Biochemist: A binder for this Clostridium PRC-barrel domain protein faces a surface where greasy side chains lie among charged ones. How do you cover the former without stranding the latter?

The target sequence: MYRIKDFMLMDVINIERKRIGFIKDILISFNNRCLLGFCISPFRIFNKNLFVHIQDVITFNSSIVVKDTSIKQGLMISEIRGMDVVDINGDLLGMVEDFIFEKRDFKITGVVVSTGFIRNIIHGKKIFLIKDLILGEKNILYFSKNSKISFLTIPHELREVNKYE

The starting minibinder, 87 residues long: SLEGLLRAIIAIVERRLRELEDEEERNGESDSEERREERELMIKQLIVAIDPLELVLPQFRAGDPAAERRFGFEPGYHAGLLAAVFQ

Structural biologist: Comparing variants with a working design offers clues. All structures and binding outcomes here are computed, not measured.

Biochemist: Round one is E21Q+L55I. Binder E21 lies against target R44 and hydrogen-bonds to the I45 backbone, while L55 grazes target S78 and E79. If built, would this beat the starting design?

Structural biologist: Probably not; they are predicted to be about even. Q21 bonds to the target's F43 backbone instead, and I55 sits closer against S78 and E79. Neither mutation is kept.

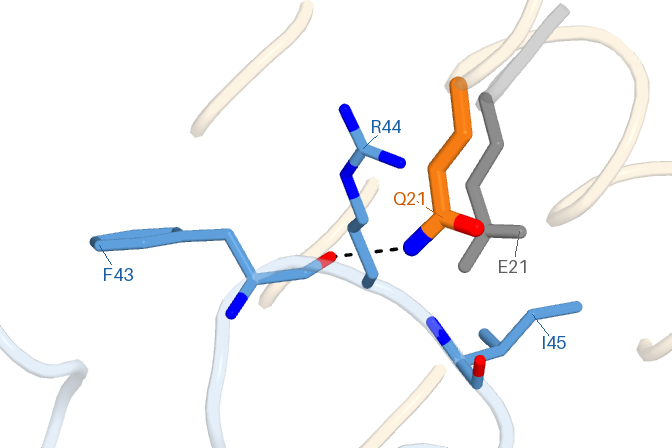
E21Q beside target F43, R44 and I45, with the old side chain gray, the new orange and target residues blue. In every panel, a dashed line is a polar contact in that particular model; the discussion ignores those that don't recur across predictions.

Biochemist: Next is P58A+E68S+G72Q, at positions without steady target contact. The predicted effect on binding?

Structural biologist: Improvement, so this becomes the working design. The new residues make no steady contact either, but binder R69 now rests on target M95. Perhaps replacing helical proline and glycine steadies the binder, though no mutation is tested alone.

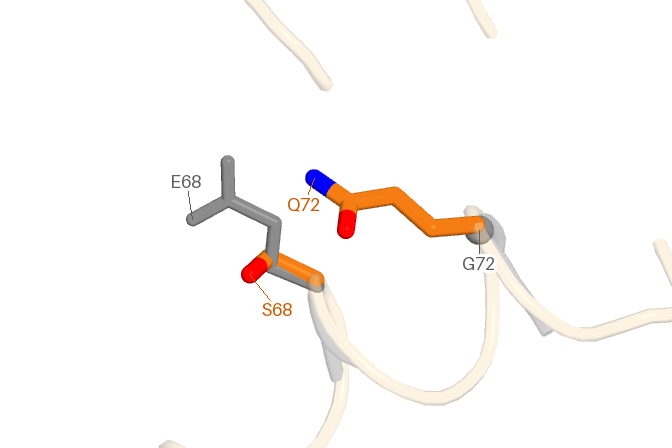
G72Q and E68S, with no target residue near enough to draw.

Biochemist: In P52E+A66S+Y77D, only A66 starts with any contact, brushing target D84. How does affinity compare?

Structural biologist: It is predicted to fall far short. E52 skims target R81, while binder V48 loses target K24 and F73 loses target E97. These shifts hardly explain so large a drop.

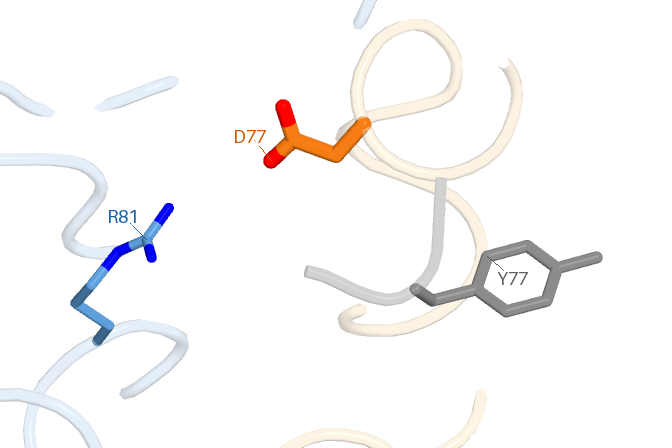
Y77D near target R81, with the old binder laid onto the new pose.

Biochemist: Take E14W+Q45W+V48E+L55Y. E14 meets target I45, V48 covers target M8 and K24, and Q45 and L55 graze target L9 and S78/E79 respectively. Would it make a better binder?

Structural biologist: Probably not; it looks far worse, with no dependable placement on the target. Added bulk or a charge against target M8 could be responsible.

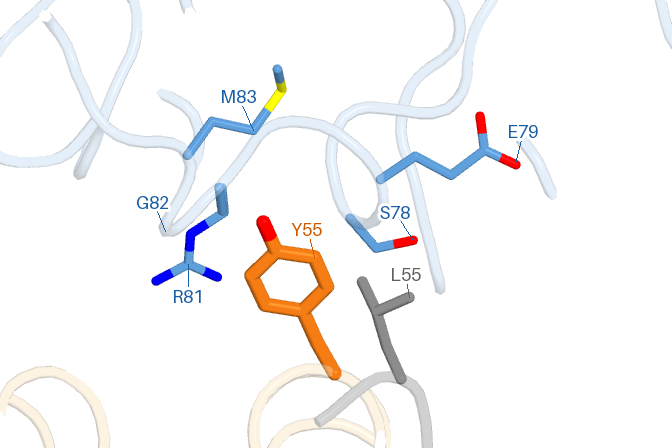
L55Y with target S78, E79, R81, G82 and M83.

Biochemist: Now E14L+E21A+R70M+F73Y. E14 touches target I45 and E21 pairs with target R44. R70 hydrogen-bonds to the target backbone at S78, E79 and R81, and F73 covers target G82, M95, E97 and S114. Does this damage binding?

Structural biologist: It does, severely, in the prediction. L14 barely reaches I45 and A21 loses its partner. Y73 keeps M95 and hydrogen-bonds to S114, but M70 only brushes R81. Methionine's side chain cannot donate arginine's hydrogen bonds, a plausible part of the cost.

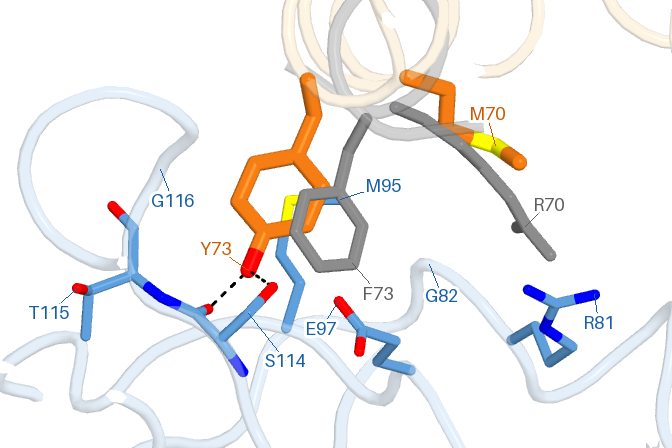
F73Y and R70M around target R81, G82, M95 and S114.

Biochemist: V48S+F73H changes the valine on target M8 and K24 and the ring over target G82 and M95. Would it outdo the working design?

Structural biologist: Probably not; weaker binding is expected. S48 makes only glancing contacts, and H73 retains just target M95. Smaller, more polar side chains presumably cover these patches less well.

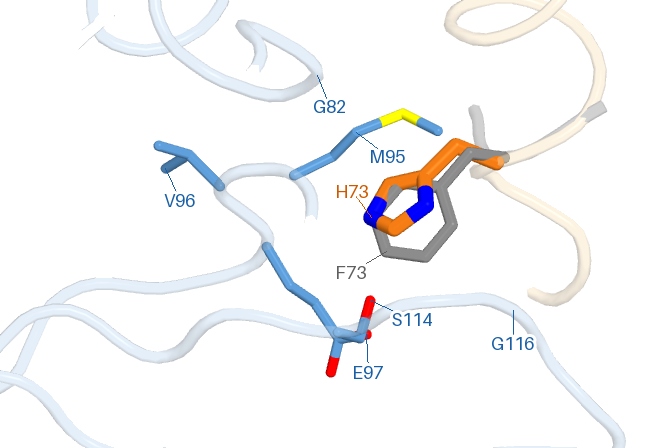
F73H facing target G82, M95, V96, E97 and S114.

Biochemist: Consider E21Q+R35K+E37D+E74M. E21 forms a salt bridge with target R44, E74 grazes target R81, and the others have no steady contact. The predicted consequence, briefly?

Structural biologist: Improvement, and all four carry forward. Q21 merely brushes target F43 and the rest stay clear, so contacts don't explain the gain. That salt bridge appears dispensable.

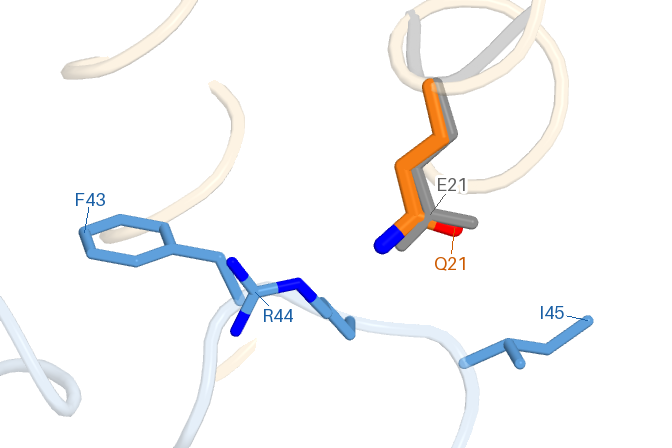
E21Q next to target F43, R44 and I45.

Biochemist: With Y77S+G80D, Y77 starts hydrogen-bonded to target R81 and G80 has no partner. Where does affinity stand?

Structural biologist: Its predicted affinity closely matches the working design, which stays. Neither new residue engages the target, and binder F73 picks up target G116. The tyrosine's bond seems to matter little.

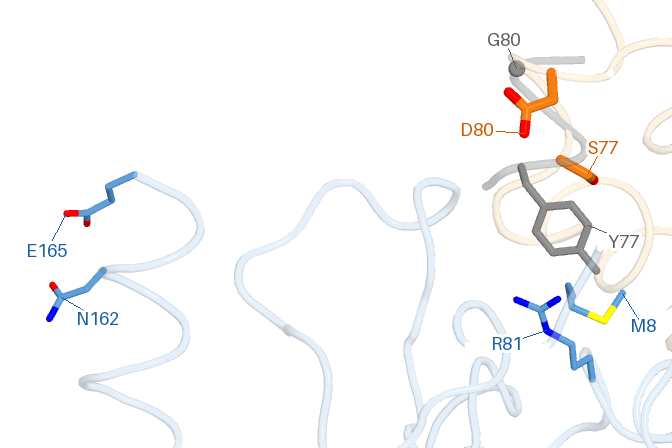
Y77S and G80D with target M8, R81, N162 and E165.

Biochemist: Then R69H+R70K+Y77F. R69 pairs with target D84 and lies on L92 and M95. R70 bonds to the target's E79 and R81 backbone, and Y77 to R81. Would that help?

Structural biologist: Probably not; modelled binding is much worse. H69 and K70 touch only target M95, F77 contacts nothing steadily, and binder F73 slips off target G82, V96 and E97. Lysine preserves charge, so arginine's reach and branched hydrogen-bonding tip may be what counts.

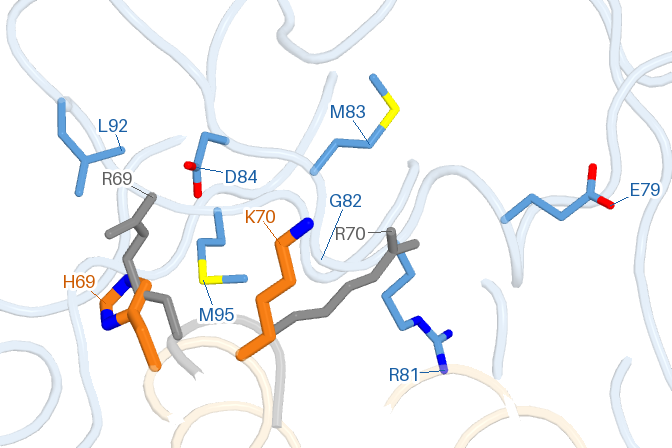
R70K and R69H near target E79, R81, D84 and M95.

Biochemist: R70N+P75W replaces that same backbone-binding arginine and a proline without steady contact. Does binding suffer?

Structural biologist: It is predicted to. The binder shifts, N70 only grazes target G82, and W75 finds no partner. Binder F73 and M74 meet target R81, but other contacts go. Asparagine is probably too short to stand in for arginine.

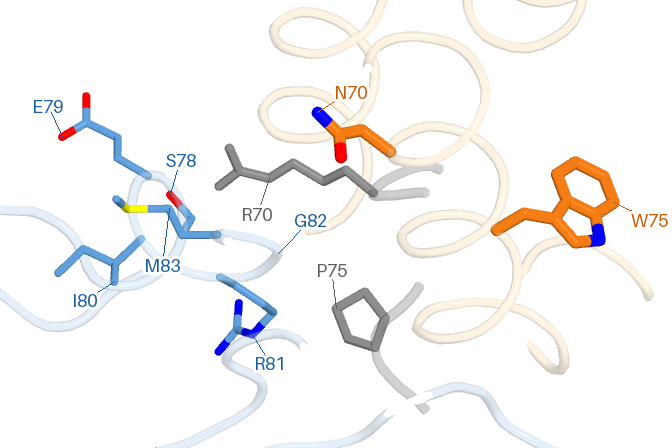
R70N and P75W by the target stretch from S78 to M83.

Biochemist: What about K44R+V48L? K44 bonds to the target's L9 backbone, pairs with D11 and lies across L9, F22 and F43. V48 covers target M8 and K24. Would this variant come out ahead?

Structural biologist: Probably not; it is expected to trail badly. R44 keeps the polar links but stops packing against target L9 and approaches the positive target R19. L48 adds contact with L9. Repulsion or crowding could make these conservative mutations costly.

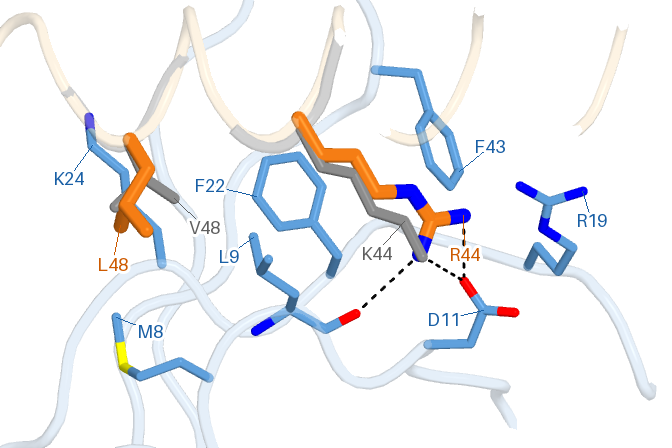
K44R and V48L among target M8, L9, D11, R19, F22, K24 and F43.

Biochemist: In L41Y+K44Q+R70Y+F73M, L41 grazes target L9, K44 pairs with target D11, R70 holds the target backbone and F73 covers target G82 and M95. Your short verdict on predicted binding?

Structural biologist: Steep decline. No convincing complex emerges. Two charged anchors and the ring change together, so blame cannot be divided.

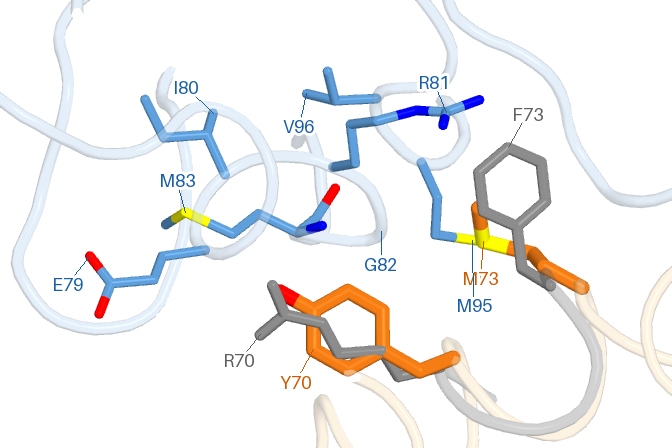
F73M and R70Y near target R81, G82 and M95, with the variant laid onto the earlier design's pose.

Biochemist: For L55I+G80P, L55 skims target S78 and E79, and G80 has no steady contact. How does affinity compare?

Structural biologist: It is predicted to outperform the working design and replaces it. I55 settles against target E79, P80 stays clear, and binder R70 regains its bond to the target's S78 backbone. That may help, but L55I also featured in round one's tie, so it cannot take sole credit.

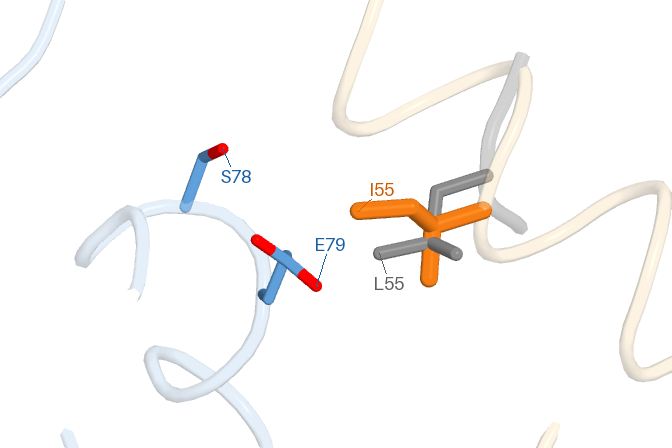
L55I alongside target S78 and E79.

Biochemist: L41A+K44E alters the leucine brushing target L9 and the lysine paired with target D11. Would the binder improve?

Structural biologist: Probably not; it looks far worse, and its docking is uncertain. Glutamate would likely repel D11, and its side chain cannot donate lysine's bond to the backbone.

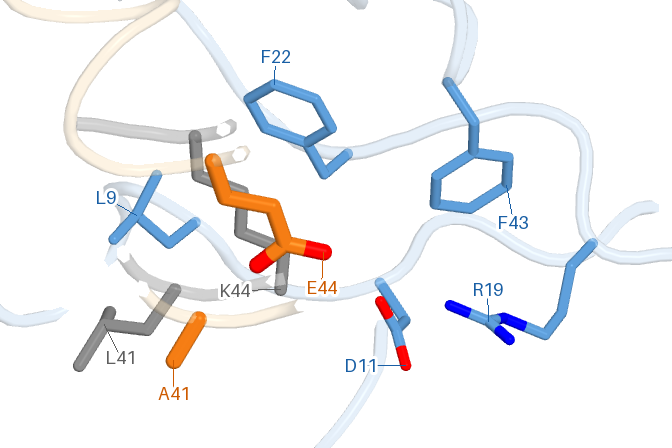
K44E and L41A with target L9, D11, R19, F22 and F43.

Biochemist: Try K44R+D64A+R70M+Y77F. K44 and R70 hold the target backbone, while D64 and Y77 graze target K138 and R81 respectively. Is binding harmed?

Structural biologist: Heavily, by prediction, with no reliable bound arrangement. K44R and R70M each appeared in earlier losses, making them suspects.

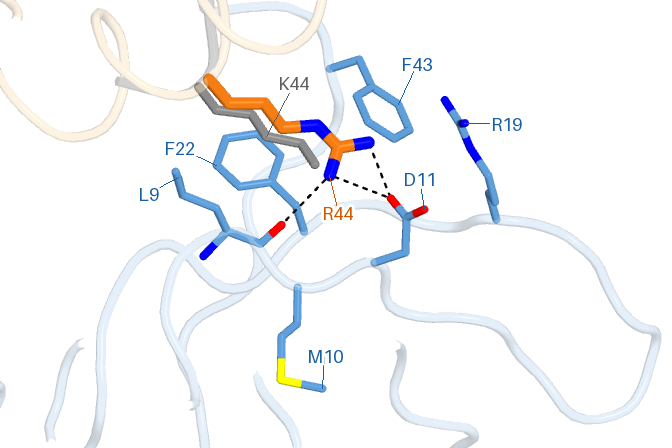
K44R amid target L9, D11, R19, F22 and F43.

Biochemist: And Q45F+V48I+D64Y+R70Y? Q45 and D64 brush target L9 and K138, V48 covers target M8 and K24, and R70 bonds to the target backbone. Would it beat the working design?

Structural biologist: Probably not; it is predicted to be far weaker and cannot be placed confidently. Losing R70's bonds may contribute, as may added bulk near target L9.

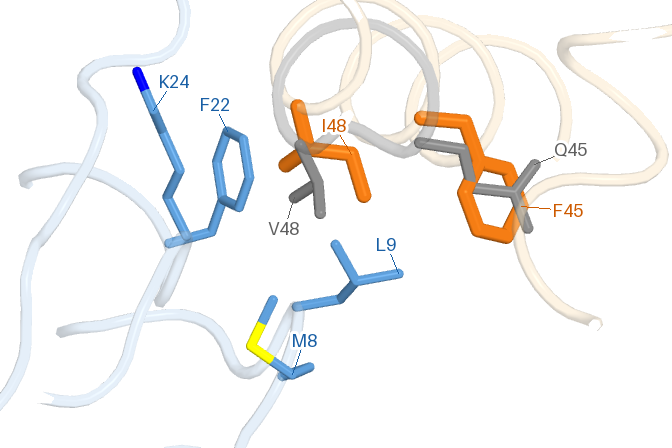
V48I and Q45F facing target M8, L9, F22 and K24.

Biochemist: Which design is best overall?

Structural biologist: The one from round thirteen, carrying E21Q+R35K+E37D+L55I+P58A+E68S+G72Q+E74M+G80P. It is predicted to bind far better than the start, with a confidently modelled interface.

Its sequence: SLEGLLRAIIAIVERRLRELQDEEERNGESDSEEKRDERELMIKQLIVAIDPLEIVLAQFRAGDPAASRRFQFMPGYHAPLLAAVFQ

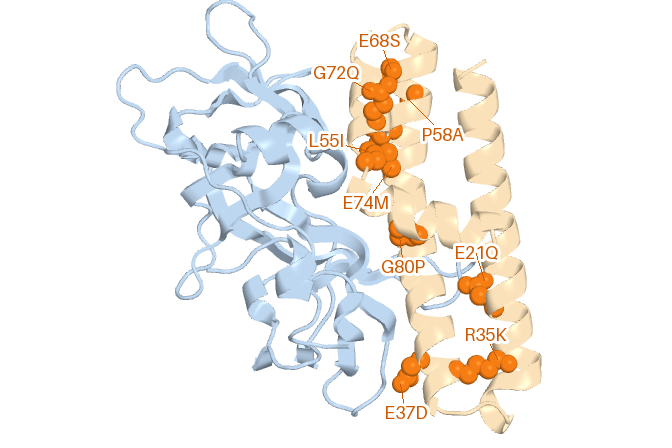
The final complex, with the target pale blue, the binder pale orange and side chains differing from the start as orange spheres.

Biochemist: So what does this target want?

Structural biologist: The predictions favor two anchored patches. On the binder's second helix, lysine 44 reaches target D11 and the L9 backbone, beside compact hydrophobic I47 and V48 covering target F22, M8 and K24. Acidic E40 and D51 pair with target R19 and K24. On the third helix, arginine 69 meets target D84, arginine 70 binds the target backbone at S78, E79 and R81, and phenylalanine 73 covers target G82 and M95.

Avoid replacing binder K44, V48, R69, R70 or F73, even conservatively. Every variant doing so is predicted to be worse, although each carries several mutations. The computed gains come from changes at the rim or away from the interface, leaving those anchors intact.